# Substitutions at an antibody interface with Ycf54

The starting design is an antibody Fv that sits across helices and a strand of the uncharacterized protein Ycf54 from Pyropia yezoensis.

Target: MTTYYFALASQNFLLVQEPLEEVFRERVNYYQSNNKAIDFWLIPNPSFLEKPEMISFKNLVPKDAVAIISTNPIFINWLKLRIGYICIGQFEDNLQLSEESLNITVLTDKI

Starting design: VH: EVQLVQSGAEVKKPGESLKISCKGSGYNFEENTIGWVRQMPGKGLEWMGYIFPEMSDTRYSEKFKVQVTISADKSISTAYLQWSSLKASDTAMYYCARPVAFSSFFGYKEVWGQGTLVTVSS VL: DIVMTQTPLSLSVTPGQPASISCRSSQSLEDIVGRNDLHWYLQKPGQSPQLLIYEVSNRFSGVPDRFSGSGSGTDFTLKISRVEAEDVGVYYCMQVLSPIPTFGQGTKVEIK

Predicted complex (target, then binder):
Amino acid sequence: MTTYYFALASQNFLLVQEPLEEVFRERVNYYQSNNKAIDFWLIPNPSFLEKPEMISFKNLVPKDAVAIISTNPIFINWLKLRIGYICIGQFEDNLQLSEESLNITVLTDKI
Amino acid sequence: EVQLVQSGAEVKKPGESLKISCKGSGYNFEENTIGWVRQMPGKGLEWMGYIFPEMSDTRYSEKFKVQVTISADKSISTAYLQWSSLKASDTAMYYCARPVAFSSFFGYKEVWGQGTLVTVSS
Amino acid sequence: DIVMTQTPLSLSVTPGQPASISCRSSQSLEDIVGRNDLHWYLQKPGQSPQLLIYEVSNRFSGVPDRFSGSGSGTDFTLKISRVEAEDVGVYYCMQVLSPIPTFGQGTKVEIK
């Protein structure tokens, strides 16, 4: 079981209106330059909202939601301060995550 | 223990430059946002802006954007607040702080420096 | 910017009596799940501000239970059920909904 921290908003807000691609690109480049393992991911329509403890989020979140998740709560704190308006929280799971979830350009092209 | 220790009080004249410091210890300084808060004499608190030291990602309150420079030297875990030309209206107490934007879920604790009094007078 | 307005700006309280401080925001502080991004701080004389209440009603670690917060949307209240000498200082509400947090003007609480 791993604790994941999240920032949650609509896909339109995070993927279209905000410069999230630049934020992720900056962060990924920093990690690669310092040989740090990726510990954050982008999850469209996150299935973790189906968990019983997420009922307040599920009932209020727009149908086309997206989450940025991380095992690092400090990264999520930084996102809240940088972007604002997003909802933050946490959950526990055993997710299988890949670097493909960091390709925001592919996601925004499909919207 | 997490601590923010600020440089000492300053007495300056209008037109002089100034750079005050805030040194962080007991945590990973470069991966944590740090910001500055102004408190004018007898007045309330105002966030001036903050920096994410790893990437020098700085954000300013619109009120302060052209008045001050926020920077950091991550090699010595130190953030700075800087004026190129002080005004009498810059007389205030200045705090650095590691701000909290998330709930107690994260166990993350907000930390404040002790304050640096800046007095600008003829 | 989200403007935070506190009332009253000053309170003089007899020891052991209750105190109530109001905070109003220029726009709703609710996020998409109805949680309000509103905190309360206390700045004791000669000290840095300290977090007292987070997310409207949650007491920070070590904060006595005589402090309580309530409210939603644009209207929030901090209550001290029984004011003690150590409670003297300036109380601030602060929003963290927008990228740059903003404080209310502060409410000075003193013992008479």

The structures and binding changes described here are computed predictions, not experimental observations. Numbering is sequential along each chain; antibody residues are marked heavy or light, and the rest belong to the target.

Heavy CDR2 lies against target Trp78 and Leu81, with salt bridges to Arg27, Lys36 and Arg82. Heavy CDR3 spreads its phenylalanines toward target Tyr5, Pro73 and the Ile88–Gln90 strand. The light chain covers target Phe57, Tyr85 and Cys87, and light Asp37 pairs with target Lys80.

## Trial 1: heavy Arg59Glu/Val100His and light Val33Met

In this model, heavy Arg59Glu/Val100His with light Val33Met appears to weaken binding. Heavy Glu59 turns a like-charge encounter with target Arg82 into a salt bridge, but gives up a hydrogen bond to its backbone. Light Met33 keeps target Phe57 while losing Leu60 and Cys87, and heavy position 100 still makes no lasting contact. Lost packing may outweigh the better charge match. The starting design remains the current lead.

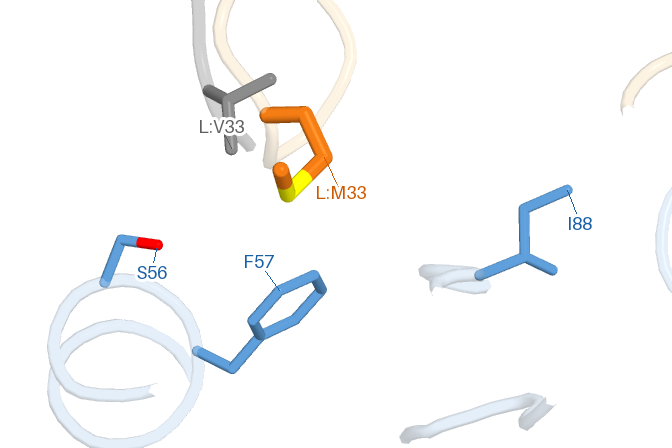
Light Val33Met near target Ser56, Phe57 and Ile88, with the old binder laid onto the new pose (old side chain gray, new orange, target blue). The close-ups each come from a single predicted structure, whose polar contacts are dashed; the text follows the consensus of the predictions, so the two can differ.

## Trial 2: heavy Asp57Ser/Ala101Leu

Predicted affinity declines with heavy Asp57Ser/Ala101Leu, and the pair is dropped. In the current lead, heavy Asp57 hydrogen-bonds to target Trp78 and pairs with Arg82, while heavy Ala101 rests against target Lys80 and Leu81. Serine cannot supply that salt bridge, but the variant has no reliable placement, so the cause stays open.

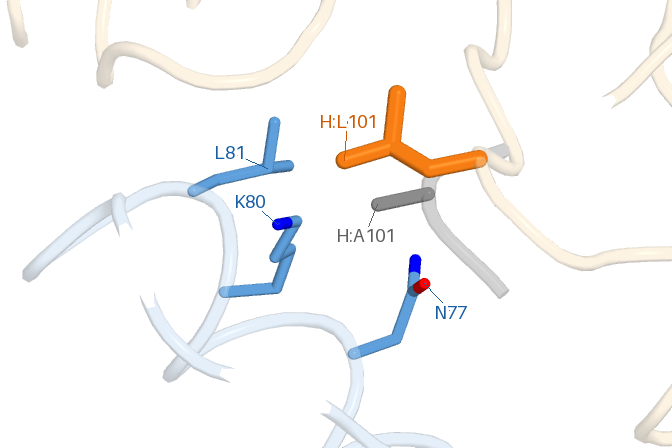
Heavy Ala101Leu beside target Asn77, Lys80 and Leu81.

## Trial 3: light Ile32Leu/Asp37Glu

Against the current lead, light Ile32Leu/Asp37Glu is predicted to bind about equally well. Light Leu32 trades target Leu8 for Ala9 and keeps Cys87, while light Glu37 preserves the salt bridge to target Lys80. Conserved chemistry probably explains the tolerance. Neither substitution is carried forward.

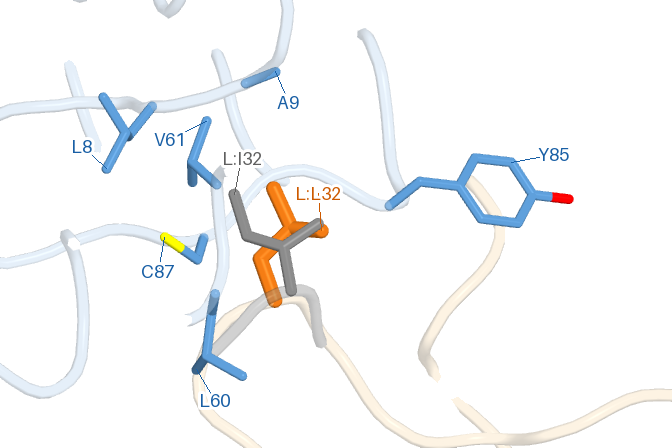
Light Ile32Leu among target Leu8, Ala9, Tyr85 and Cys87.

## Trial 4: heavy Glu31Tyr/Phe52Thr and light Arg35Gly

Per the model, heavy Glu31Tyr/Phe52Thr with light Arg35Gly probably impairs recognition. Heavy Tyr31 meets target Ile74 but forfeits the Lys36 salt bridge, and the smaller heavy Thr52 holds target Trp78 without reaching Arg27. Light Gly35 loses both target Phe57 and a hydrogen bond to the Ile88 backbone. Any of these losses could matter, and the current lead stands.

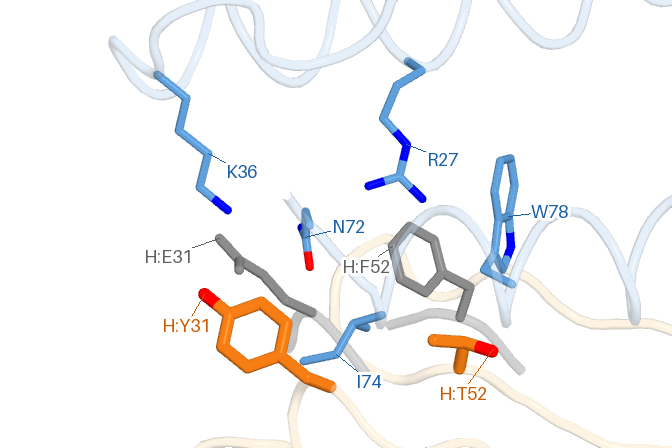
Heavy Glu31Tyr/Phe52Thr with target Arg27, Lys36, Ile74 and Trp78.

## Trial 5: heavy Phe102Gly/Phe106Tyr

Following heavy Phe102Gly/Phe106Tyr, the modelled complex is about equally stable. Heavy Gly102 surrenders most of the packing against target Asn77 and Ile88, while heavy Tyr106 keeps target Tyr5 and Pro73 and exchanges Gly89 for Ile88. Other heavy CDR3 residues pick up target Asn77, perhaps compensating for the missing ring. The pair is not kept.

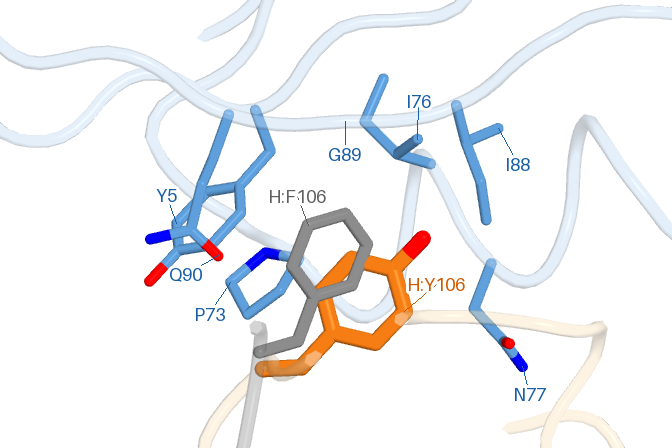
Heavy Phe106Tyr near target Tyr5, Pro73 and Ile88.

## Trial 6: heavy Phe106Trp and light Arg35Leu/Leu97Met

Taken together, heavy Phe106Trp and light Arg35Leu/Leu97Met are predicted to disfavor binding strongly, and are set aside. They enlarge the ring against target Tyr5 and Pro73, remove the side chain that hydrogen-bonds to the Ile88 backbone, and alter a partner of Tyr85. Without a dependable structure for the variant, contacts cannot explain the drop.

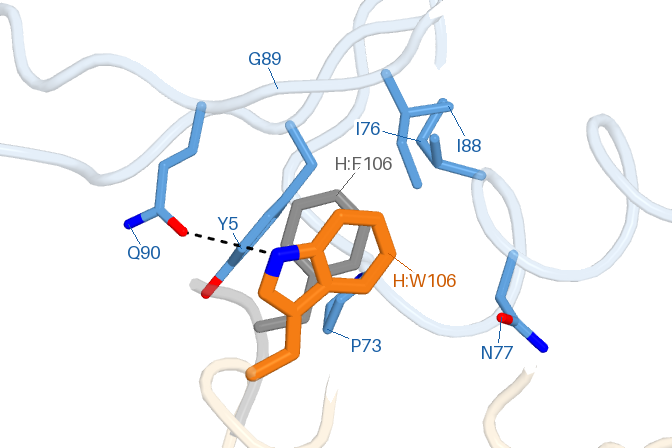
Heavy Phe106Trp near target Tyr5, Pro73 and Gly89.

## Trial 7: light Arg35Ile/Ser98Phe

In this model, light Arg35Ile/Ser98Phe makes a far poorer binder, so the current lead stays. Isoleucine cannot reproduce arginine's hydrogen bond to target Ile88, and phenylalanine may crowd target Tyr85 where serine fits. Both ideas are conjecture, since the new binding geometry is uncertain.

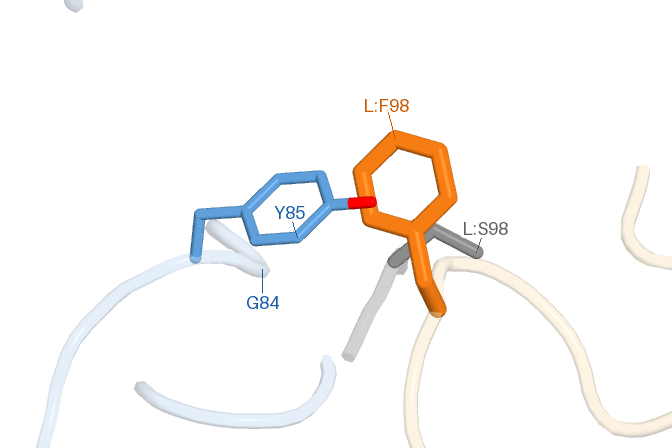
Light Ser98Phe beside target Gly84 and Tyr85.

## Trial 8: heavy Asn32Ile/Pro99Tyr

Predicted affinity improves with heavy Asn32Ile/Pro99Tyr. Heavy Pro99 only grazes target Leu81, whereas tyrosine settles against it; heavy Ile32, meanwhile, has less contact with target Ile74 than asparagine does. The light chain also gains packing with target Pro62 and Ile83. Fuller hydrophobic coverage is a plausible reason, though neither substitution is tested alone. This becomes the current lead.

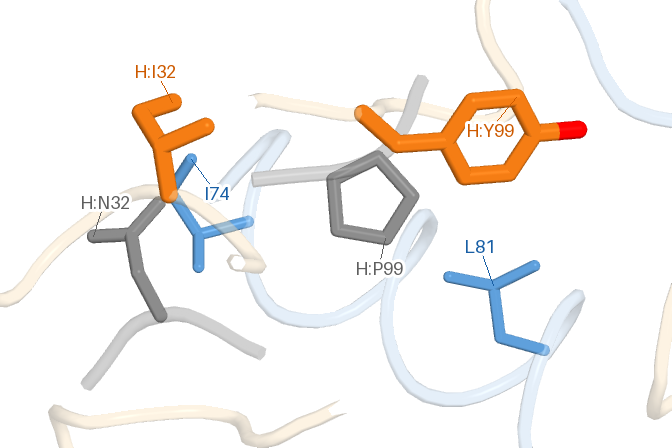
Heavy Asn32Ile/Pro99Tyr with target Ile74 and Leu81.

## Trial 9: light Arg35Tyr/Asp37Phe

Against the current lead, light Arg35Tyr/Asp37Phe is predicted to bind less well. Light Tyr35 lets go of target Phe57, and light Phe37 offers no charge to target Lys80. The antibody shifts, and heavy Thr33 and heavy Tyr50 lose target Leu81. The missing salt bridge may help set the docking orientation. Both substitutions are discarded.

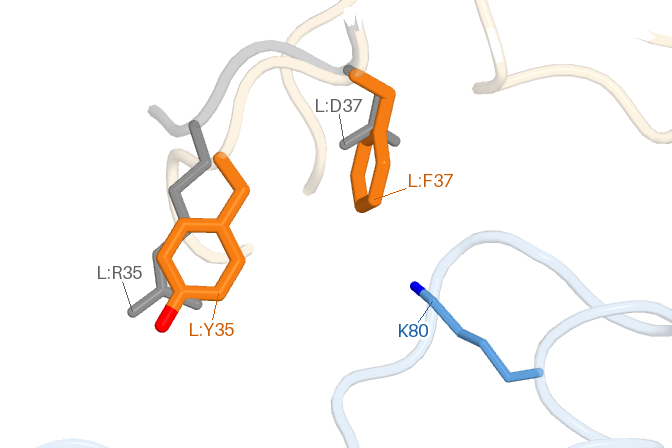
Light Arg35Tyr/Asp37Phe near target Lys80, with the old binder laid onto the new pose.

## Trial 10: heavy Thr33Leu/Ala101Leu

Per the model, heavy Thr33Leu/Ala101Leu enhances recognition, and both are carried forward. Where heavy Thr33 meets only target Leu81, leucine spans Ile74, Asn77, Trp78 and Leu81, a largely hydrophobic helix face. Heavy Leu101 loses alanine's packing with target Lys80 and its backbone hydrogen bond to Asn77. Heavy Glu31 gains a salt bridge to target Arg27 and a hydrogen bond to Asn72. The contacts suggest a role for heavy Leu33, but the trial does not isolate it.

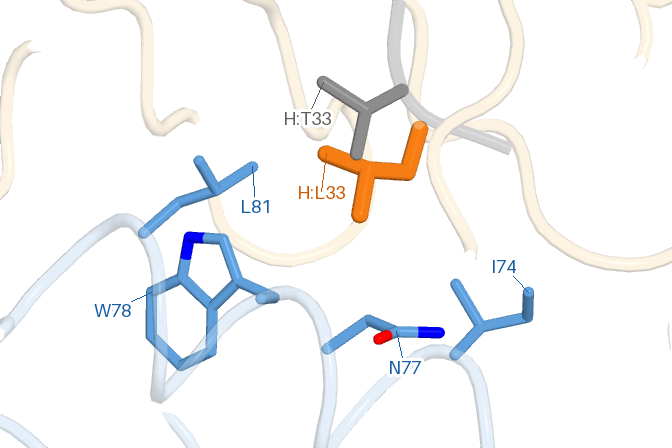
Heavy Thr33Leu against target Ile74, Asn77, Trp78 and Leu81.

## Trial 11: light Leu97Ile

Following light Leu97Ile, the modelled complex is less stable, so leucine stays. Both isomers lie against target Tyr85 and hydrogen-bond to its backbone, so local contacts do not explain the decline. Farther away, heavy Glu31 loses target Arg27 and Asn72, and heavy Leu33 loses target Ile74. Branching closer to the backbone may subtly reseat the antibody.

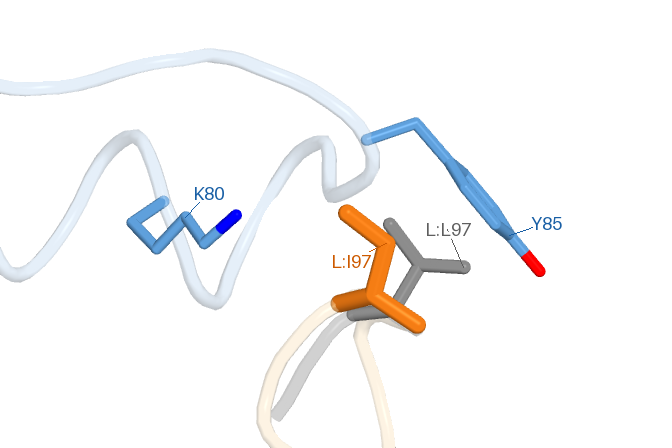
Light Leu97Ile near target Lys80 and Tyr85.

## Trial 12: heavy Phe52Leu

Taken on its own, heavy Phe52Leu is predicted to disfavor binding. Phenylalanine bridges target Ile74 and Trp78, while leucine reaches only Trp78. Heavy Glu31 again loses its polar partners, and heavy Leu33 loses target Ile74. The broad ring seems to support this whole patch, and it is retained.

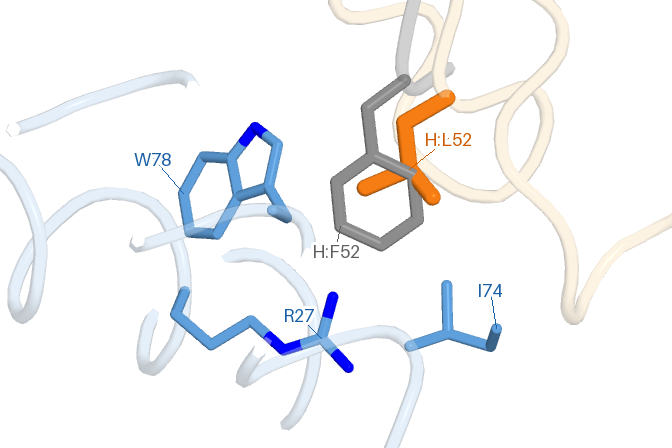
Heavy Phe52Leu with target Arg27, Ile74 and Trp78.

## Trial 13: heavy Phe106Tyr

In this model, heavy Phe106Tyr appears to strengthen binding slightly, and it joins the current lead. By now the phenylalanine only brushes target Tyr5 and Gln90; with tyrosine, a backbone hydrogen bond to Gln90 forms. Heavy Phe105 adds target Ile76 and Ile88, and heavy Tyr108 adds target Tyr5, suggesting a better-seated loop. The neutral result in trial 5 involves another background and a second substitution.

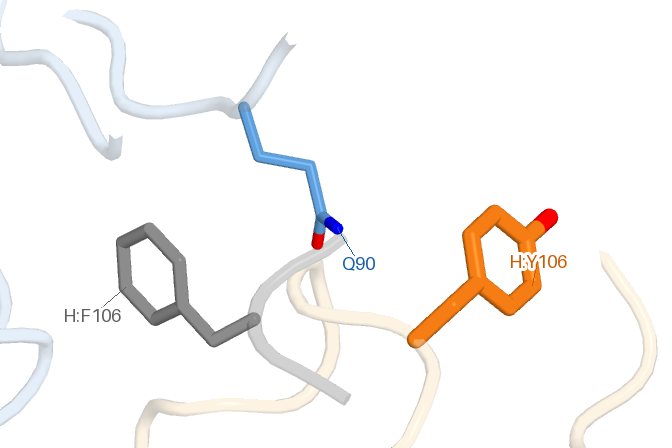
Heavy Phe106Tyr beside target Gln90, with the old binder laid onto the new pose.

## Trial 14: heavy Leu33Ser/Phe105Ser

Predicted affinity falls sharply with heavy Leu33Ser/Phe105Ser, and the pair is rejected. Heavy Ser33 gives up the helix face, merely skimming target Leu81. Heavy Ser105 abandons the surface formed by target Tyr5, Pro73, Ile76, Ile88 and Gly89. Small polar side chains presumably leave both hydrophobic patches poorly covered, though their separate costs are unknown.

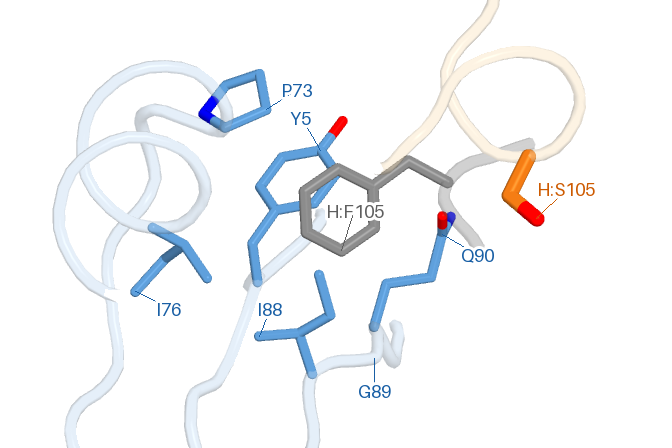
Heavy Phe105Ser among target Tyr5, Pro73, Ile76 and Ile88.

## Trial 15: heavy Leu101Tyr/Ser104Gly/Tyr106Ile

Against the current lead, heavy Leu101Tyr/Ser104Gly/Tyr106Ile is predicted to bind slightly better, and all three are kept. Heavy Leu101 by now touches target Leu81, as does its replacement, and heavy position 104 stays peripheral. Heavy Ile106 retains the backbone hydrogen bond to target Gln90 and adds packing there. Heavy Val100 gains a backbone hydrogen bond to target Asn77, while contacts with Ile76 and Leu60 are lost. Glycine may help the loop adjust, but the credit cannot be divided.

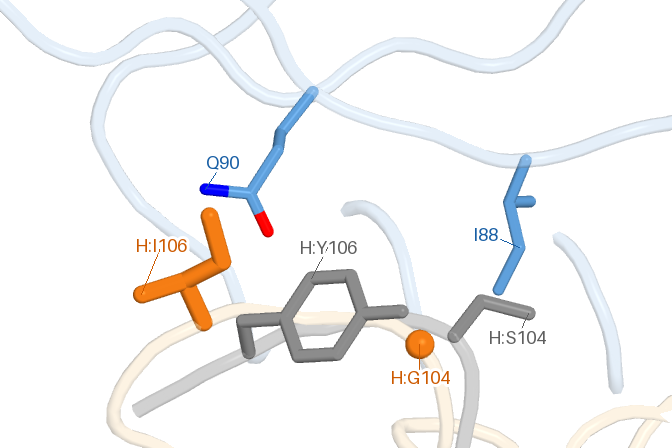
Heavy Ser104Gly/Tyr106Ile near target Ile88 and Gln90.

## Trial 16: light Val96Thr

Per the model, light Val96Thr severely impairs recognition, so valine stays. Either residue makes only glancing contact with target Lys80, which cannot explain so large an effect. Heavy Glu31 once more loses target Arg27 and Asn72, and heavy Leu33 loses target Ile74. The added hydroxyl may disturb packing within the antibody.

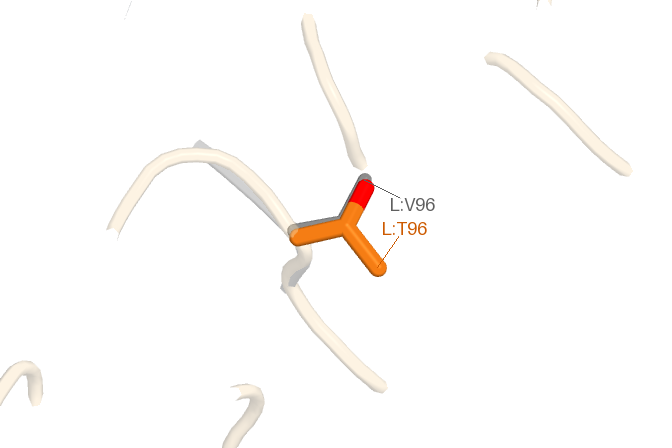
Light Val96Thr, with no target residue close enough to be drawn.

## The resulting design

The best design comes from trial 15 and is predicted to bind far better than the start. It carries heavy Asn32Ile/Thr33Leu/Pro99Tyr/Ala101Tyr/Ser104Gly/Phe106Ile and an unchanged light chain.

Final design: VH: EVQLVQSGAEVKKPGESLKISCKGSGYNFEEILIGWVRQMPGKGLEWMGYIFPEMSDTRYSEKFKVQVTISADKSISTAYLQWSSLKASDTAMYYCARYVYFSGFIGYKEVWGQGTLVTVSS VL: DIVMTQTPLSLSVTPGQPASISCRSSQSLEDIVGRNDLHWYLQKPGQSPQLLIYEVSNRFSGVPDRFSGSGSGTDFTLKISRVEAEDVGVYYCMQVLSPIPTFGQGTKVEIK

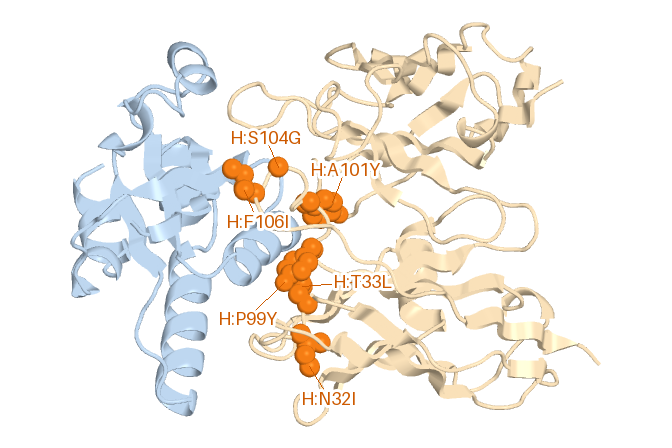
The whole final complex, with the target pale blue, the binder pale orange and side chains that differ from the start as orange spheres.

## What this target wants

The predictions favor substantial hydrophobic side chains on two patches. Heavy Leu33 and the rings at heavy positions 50, 52, 99 and 101 cover the target's Ile74–Leu81 helix, while heavy Phe105 covers target Tyr5, Pro73 and Ile88. Heavy position 106 accepts tyrosine or isoleucine, each with a backbone hydrogen bond to target Gln90.

Around these patches, the favored design keeps acids at heavy position 31, facing target Arg27 and Asn72, and at light position 37, facing target Lys80. Light Leu97 holds target Tyr85.

The predictions argue against shrinking heavy Phe52 or replacing heavy Leu33 and heavy Phe105 together with serine. Light Arg35 is best left alone, although its replacements always come with other substitutions. Even conservative changes at light Val96 and light Leu97 lower predicted affinity, accompanied by lost contacts over on the heavy chain.